The target is a bacteriophage protein from Enterobacterales.

Target sequence: MEFTIKDIEYRAQKLDVFAQLKVSRKLLPLLAGILKDLRSGTVTIETALPGIAQSLSDISEEDLNAIIHPCLAMVSRKHGKTYNPIFTGGALMFDDIDLMAMLQIVGRVVGDSMGNFLRELQGSEPVALPAD

Starting minibinder sequence: SEAAKRARIARLANEPLKMELRVYQAARERGYTPEQIIDAFDEAEDRFKAEASSLEDFLRRYITELGEEVFRRLRANQ

Backbone model:
Amino acid sequence: MEFTIKDIEYRAQKLDVFAQLKVSRKLLPLLAGILKDLRSGTVTIETALPGIAQSLSDISEEDLNAIIHPCLAMVSRKHGKTYNPIFTGGALMFDDIDLMAMLQIVGRVVGDSMGNFLRELQGSEPVALPAD
Amino acid sequence: SEAAKRARIARLANEPLKMELRVYQAARERGYTPEQIIDAFDEAEDRFKAEASSLEDFLRRYITELGEEVFRRLRANQ
Repeated sequence: MEFTIKDIEYRAQKLDVFAQLKVSRKLLPLLAGILKDLRSGTVTIETALPGIAQSLSDISEEDLNAIIHPCLAMVSRKHGKTYNPIFTGGALMFDDIDLMAMLQIVGRVVGDSMGNFLRELQGSEPVALPAD
Repeated sequence: SEAAKRARIARLANEPLKMELRVYQAARERGYTPEQIIDAFDEAEDRFKAEASSLEDFLRRYITELGEEVFRRLRANQ
């Protein structure tokens, strides 16, 4: 999946299944809180995540990194005819990626990796859970 | 083929995500905190990884057993 932010071309791969589960798990409070807007088509996770993450004052650094790091690890950006990883060894490799750009990149990875799940939420009726 | 196997696994992965959201919402309605629920998911995942014989077996256990396992753990930690 390819995209452009501030005229820089990025390329991202999908998260694997286990990474999808761990990232989605940390996003569950967010997803549950915006489920009505997701079902109505008012927002997408790609557009909502940067603004919500920027305003979160109660998310731990550990939980934030558990979402951000796996996503950033899937991303490269174009330099000439090659793509260079943007995140290596627990750090961003480029100083011009600010917080908002980083969160937009993360939102794109989440939206691409979990697009089928998100689309099914928009079209699904809730179903009863098994009795406990 | 590998392509067919990847497509089947991708479809199976959607069901665990949907189940997690349903279980999360049900647990929130019962008064559990997000932290309690997420910890129970992590522990349930660890159990299913230890017991499953394959990725497909893991995903099927996750789909069929997640709700019961999460609520068992939540009740035990009250």

All structures and outcomes described here were computed, not measured.

## Step 1: Positions 22 and 58

The predicted binding outcome for R22→D + F58→L, with the starting design as parent, was a loss. In the parent, binder R22 on helix 1 lay against target V127, and F58 on helix 3 covered target F18 and L21. Both replacements were smaller and may have given up that packing, but the variant could not be placed reliably on the target. The parent was kept.

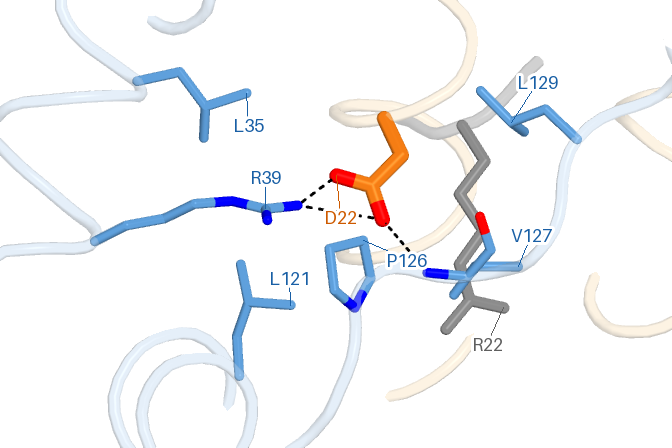
R22→D is shown with the old side chain gray, the new one orange, and target residues including P126, V127 and L129 blue. These views use one predicted model apiece and draw its polar contacts as dashes; only those that persist from model to model count as bonds in the text.

## Step 2: Positions 14 and 20

The N14→Q + E20→L variant was predicted to bind more weakly than the parent and was set aside. On binder helix 1, N14 had touched target N116, while E20 had hydrogen-bonded to target S24 and formed a salt bridge with R25. Leucine can make neither polar interaction, a plausible cost, although no dependable model of the new complex emerged.

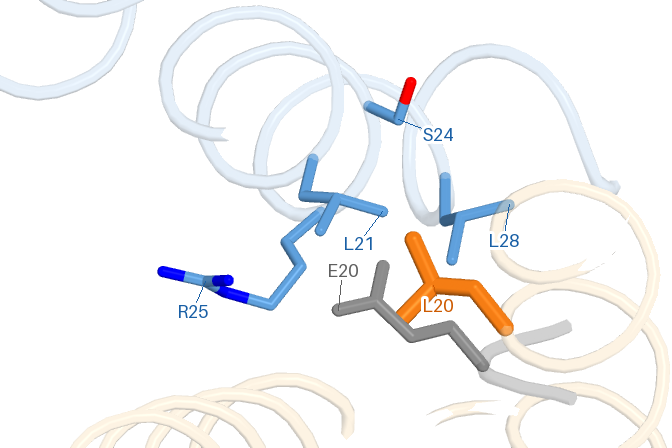
E20→L is shown among target L21, S24, R25 and L28.

## Step 3: Positions 36 and 55

When Q36→E + L55→E was introduced, predicted binding stayed about the same. Binder position 36, on helix 2, made no lasting contact in either form. On helix 3, L55 had rested on target F18, whereas E55 rested on target V17. Leucine therefore seemed dispensable there, but the parent remained in place.

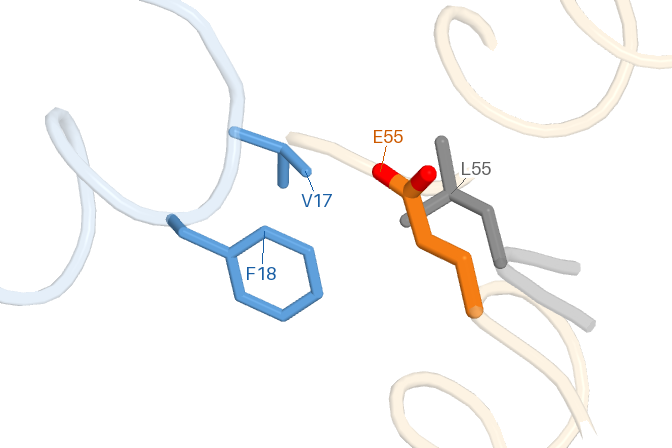
L55→E is shown beside target V17 and F18.

## Step 4: Positions 49 and 71

For K49→D + F71→L, the computed outcome was a loss against the parent, which was retained. Binder K49 on helix 2 had leaned on target F18, while F71 on helix 3 had no persistent target contact. Aspartate lacks the long hydrocarbon stem that lysine can lay against a ring, and the smaller residue at 71 might have affected the binder's own fold. With the variant's placement uncertain, both ideas remained conjecture.

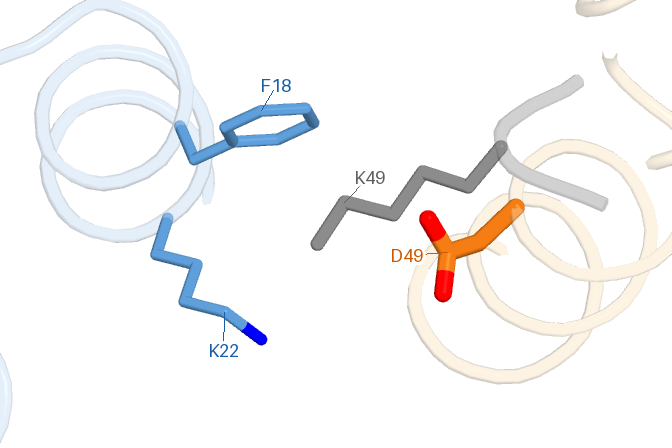
K49→D is shown beside target F18 and K22.

## Step 5: Positions 20 and 45

The E20→W + E45→W variant was a far weaker predicted binder than the parent and was dropped. Binder E20 on helix 1 and E45 on helix 2 had both paired with target R25, and E45 with target K22 as well. No convincing complex was obtained, but bulky, neutral rings probably made poor substitutes for two acids facing this basic patch.

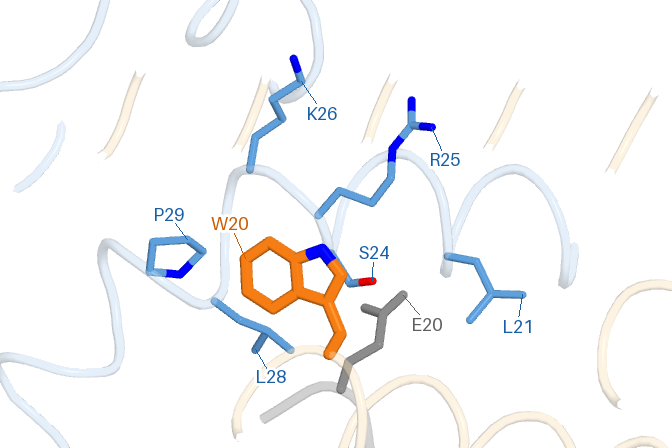
E20→W is shown near target S24, R25, L28 and P29.

## Step 6: Positions 18, 20 and 21

With K18→M + E20→Q + L21→F introduced into helix 1, predicted binding improved greatly, and the variant became the parent. Binder M18 gave up lysine's salt bridge to target E120 but packed against F117, E120 and L121. Binder Q20 kept the hydrogen bond to target S24, exchanged the R25 salt bridge for a hydrogen bond, and bonded to the backbone of target L21, as an amide's donor group allows. The ring of binder F21 reached target L31, L35 and F117, which leucine had not.

Nearby, binder N14 gained hydrogen bonds to target E120 and the F117 backbone, and binder E15 no longer sat close to the like charge of E120. Fuller hydrophobic packing and better polar pairing may both have helped, but no single change could be credited.

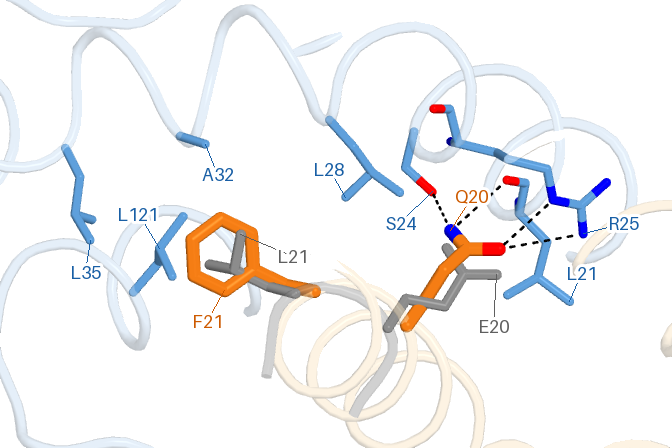
L21→F + E20→Q is shown among target L21, S24, R25, L28, L35 and L121.

## Step 7: Positions 34, 62 and 63

The predicted outcome for P34→V + Y62→V + I63→W, relative to the new parent, was a loss, so none was kept. On binder helix 3, Y62 had packed against target L21 and hydrogen-bonded to R25, whereas valine held neither contact. Binder Q20 also lost touch with target L28. Position 34 on helix 2 still only grazed target P29, and position 63 stayed off the interface, though either change might have disturbed the fold.

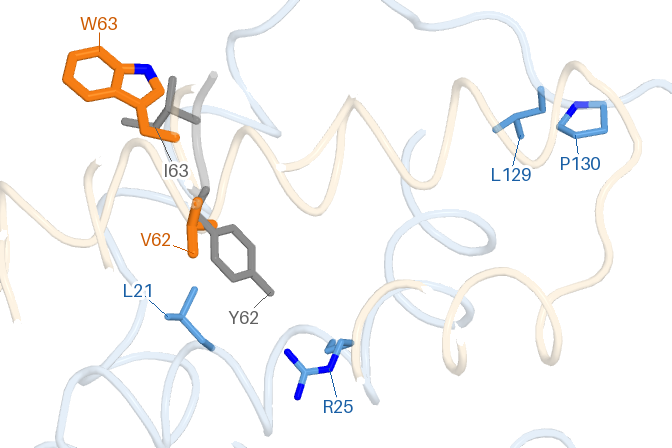
Y62→V + I63→W is shown with target L21, R25, L129 and P130.

## Step 8: Positions 18 and 38

The M18→W + I38→T variant was modelled as a much weaker binder than the parent and was discarded. On helix 1, W18 kept methionine's partners, adding target S124 and a hydrogen bond to E120. However, binder L17 lost target L21, and on helix 2, T38 merely brushed target K26 where isoleucine had packed against R25 and P29. These losses may have outweighed the added contacts.

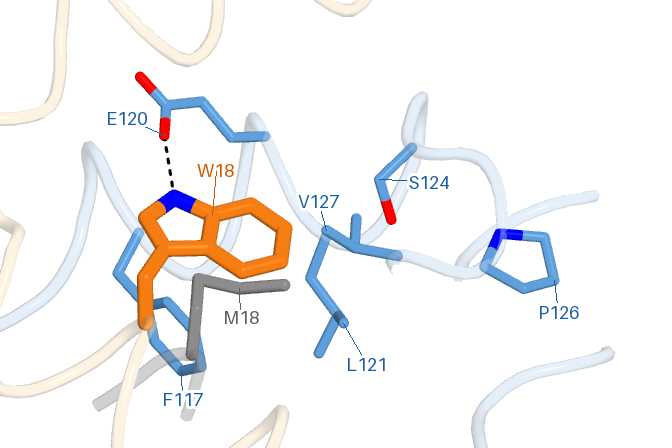
M18→W is shown near target F117, E120, L121 and S124.

## Step 9: Positions 15, 20 and 21

When E15→M + Q20→W + F21→L was introduced into helix 1, predicted binding weakened sharply, and the parent stood. Binder E15 had no stable target partner. Tryptophan removed the Q20 amide that had bonded to target L21, S24 and R25, and leucine removed the ring that had reached target L31 and L35. Either could have been costly, but the variant's binding position was too uncertain to tell.

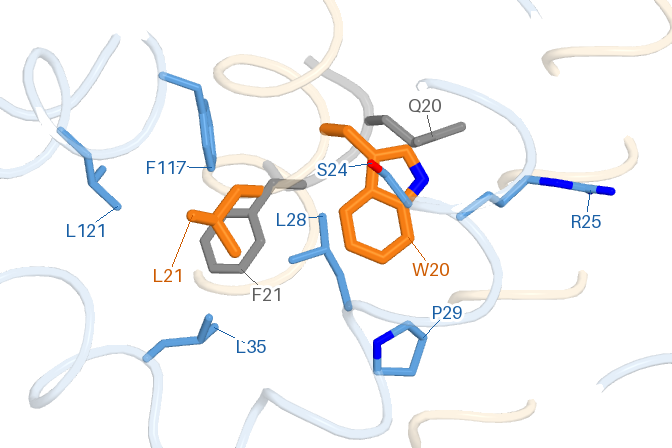
Q20→W + F21→L is shown among target S24, R25, L28, L35 and F117.

## Step 10: Positions 41 and 55

For F41→L + L55→A, the computed outcome against the parent was a gain, and both changes were carried forward. On helix 2, L41 kept target R25 but lost L28, and on helix 3, A55 kept target F18 but lost V17. Binder E45 gained packing with target K22, while binder K49 left target F18. These mostly reduced contacts did not explain the improvement.

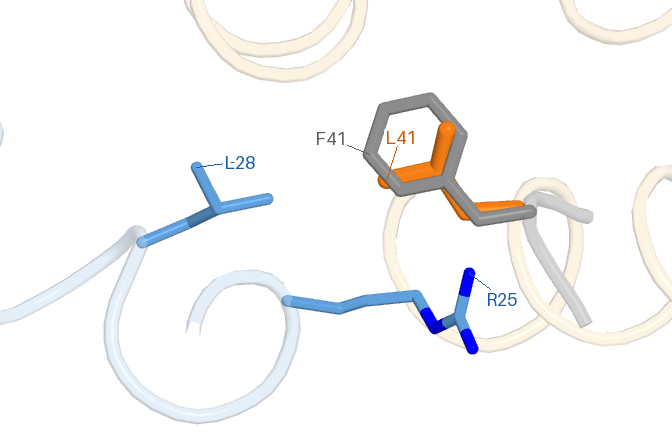
F41→L is shown beside target R25 and L28.

## Step 11: Positions 16 and 62

The P16→A + Y62→I variant was a stronger predicted binder than the parent and replaced it. Position 16 only skimmed target L21 in either form, but removing a proline, which interrupts backbone hydrogen bonding, may have steadied helix 1. On helix 3, I62 lost the hydrogen bond to target R25 yet, unlike the earlier valine, still reached L21.

Binder L17, Q20 and K49 gained packing with target M114, L21 and F18, respectively, while binder Q20 lost its hydrogen bond to R25 and binder E45 its salt bridge to K22. Improved packing may have offset the lost polar links.

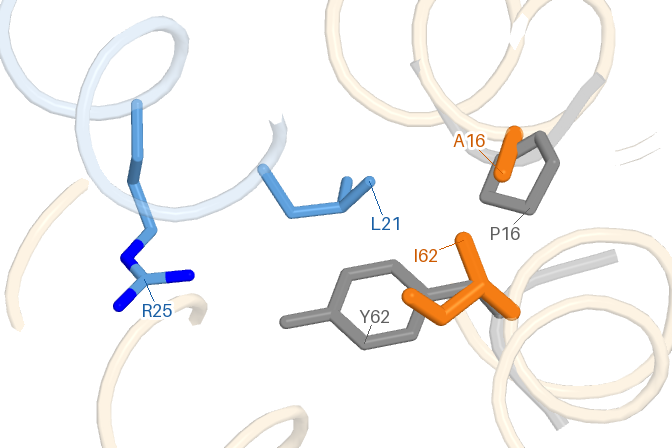
Y62→I + P16→A is shown with target L21 and R25.

## Step 12: Positions 13, 18 and 55

Once A13→L + M18→V + A55→E was introduced, predicted binding fell steeply, and the parent was kept. On helix 1, L13 added target Q20 and L21, but V18 no longer reached target E120, and binder N14 lost its hold on target N116 and F117. On helix 3, E55 added target V17. Since glutamate had been tolerated there in step 3, a disturbed fit of helix 1 seemed the likelier cause.

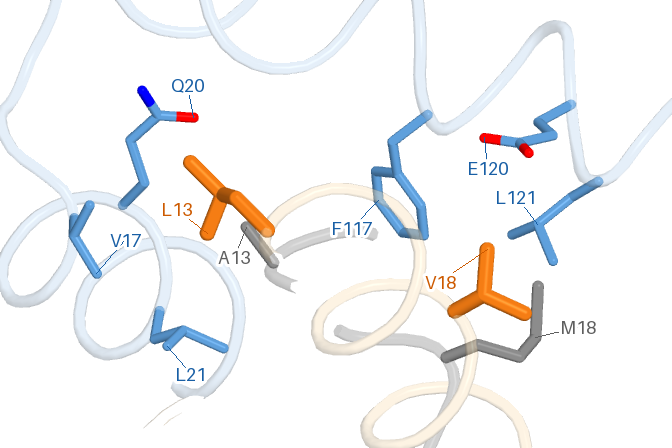
M18→V + A13→L is shown among target V17, Q20, L21, F117, E120 and L121.

## Step 13: Positions 7 and 41

The predicted outcome for A7→G + L41→H was a wash, leaving the parent unchanged. Position 7 on helix 1 had no regular target contact before or after. On helix 2, histidine lay against target R25 as leucine had, suggesting that position 41 could accept a more polar side chain.

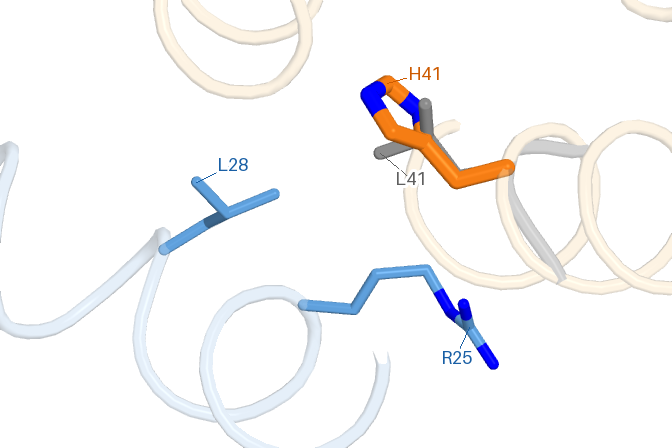
L41→H is shown beside target R25 and L28.

## Step 14: Positions 24 and 42

The Y24→L + D42→V variant was predicted to bind far more weakly than the parent and was not retained. On helix 1, L24 kept target L28 and P29 but fell short of A32. On helix 2, V42 still touched target R25 but lacked aspartate's salt bridges to R25 and K26. Binder F21 also lost target L31. Reduced packing and lost charge pairing were both plausible causes.

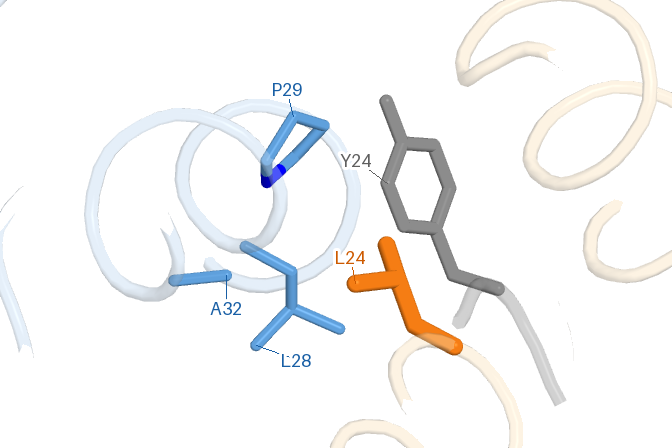
Y24→L is shown with target L28, P29 and A32.

## Step 15: Positions 21 and 59

With F21→I + L59→H introduced, computed binding weakened greatly, so the parent stayed. On helix 1, I21 retained target L28, F117 and L121 but lost L31, A32 and L35, suggesting that phenylalanine's reach mattered. On helix 3, H59 still touched target V17, although setting a polar ring against that hydrophobic residue may also have hurt.

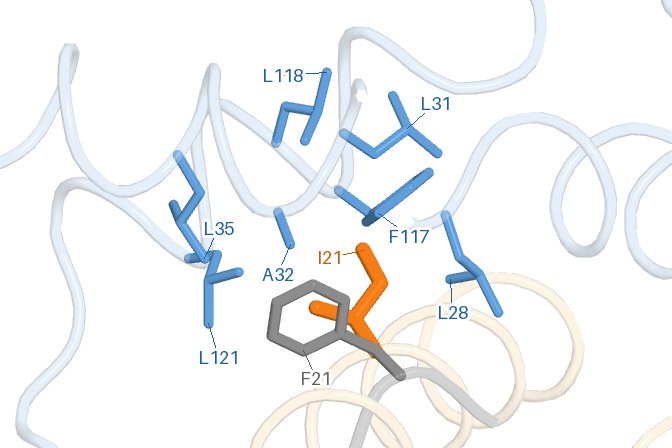
F21→I is shown among target L28, L31, A32, L35, F117 and L121.

## Step 16: Positions 20, 34 and 59

For Q20→Y + P34→V + L59→W, the predicted outcome against the parent was a large loss, and none was kept. On helix 1, Y20 preserved glutamine's packing but lost its hydrogen bonds to target S24 and the L21 backbone. Binder N14 and L17 also lost some packing. New contacts from V34 on helix 2 to target P29, and from W59 on helix 3 to target F18, apparently did not compensate.

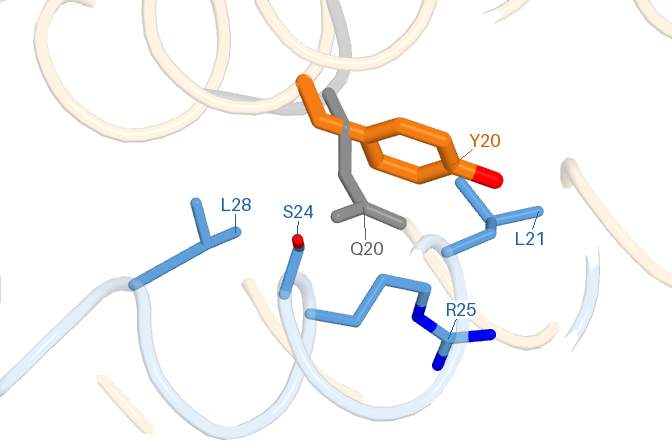
Q20→Y is shown among target L21, S24, R25 and L28.

## The resulting design

The best design, from step 11, was predicted to bind far better than the start. It carried P16→A + K18→M + E20→Q + L21→F + F41→L + L55→A + Y62→I.

Final sequence: SEAAKRARIARLANEALMMQFRVYQAARERGYTPEQIIDALDEAEDRFKAEASSAEDFLRRIITELGEEVFRRLRANQ

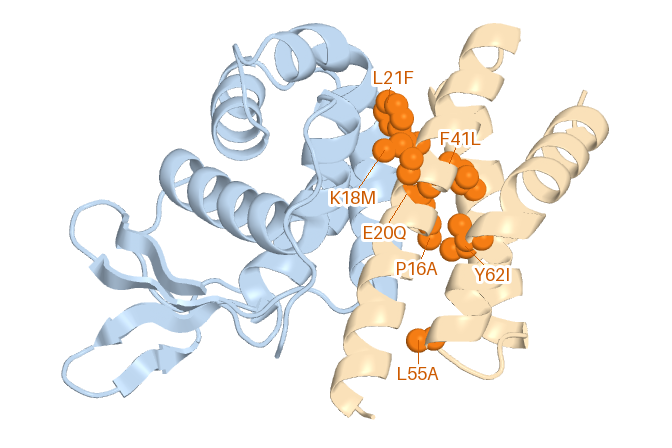
The final complex is shown with the target pale blue, the binder pale orange, and side chains that differ from the start as orange spheres.

The predictions favored a hydrophobic face on binder helix 1, with L17, a flexible M18, and aromatic F21 and Y24 covering the target surface around L21, L28, A32, F117 and L121. Amides at binder positions 14 and 20 supplied hydrogen bonds to both target backbone and side chains. On helix 2, acidic D42 and E45 suited the basic patch at target R25 and K26. On helix 3, nonpolar A55, F58, L59 and I62 covered target V17, F18 and L21. Alanine at 16 and a medium-sized residue at 41 completed the favored pattern.

Because changes always came in groups, the warnings for individual positions remained inferences. The predictions disfavored leucine or aromatic rings at binder position 20, aliphatic replacements at 21, 24 or 58, valine or tryptophan at 18, a side chain at 62 too short to reach target L21, and removal of the helix 2 acids facing target R25.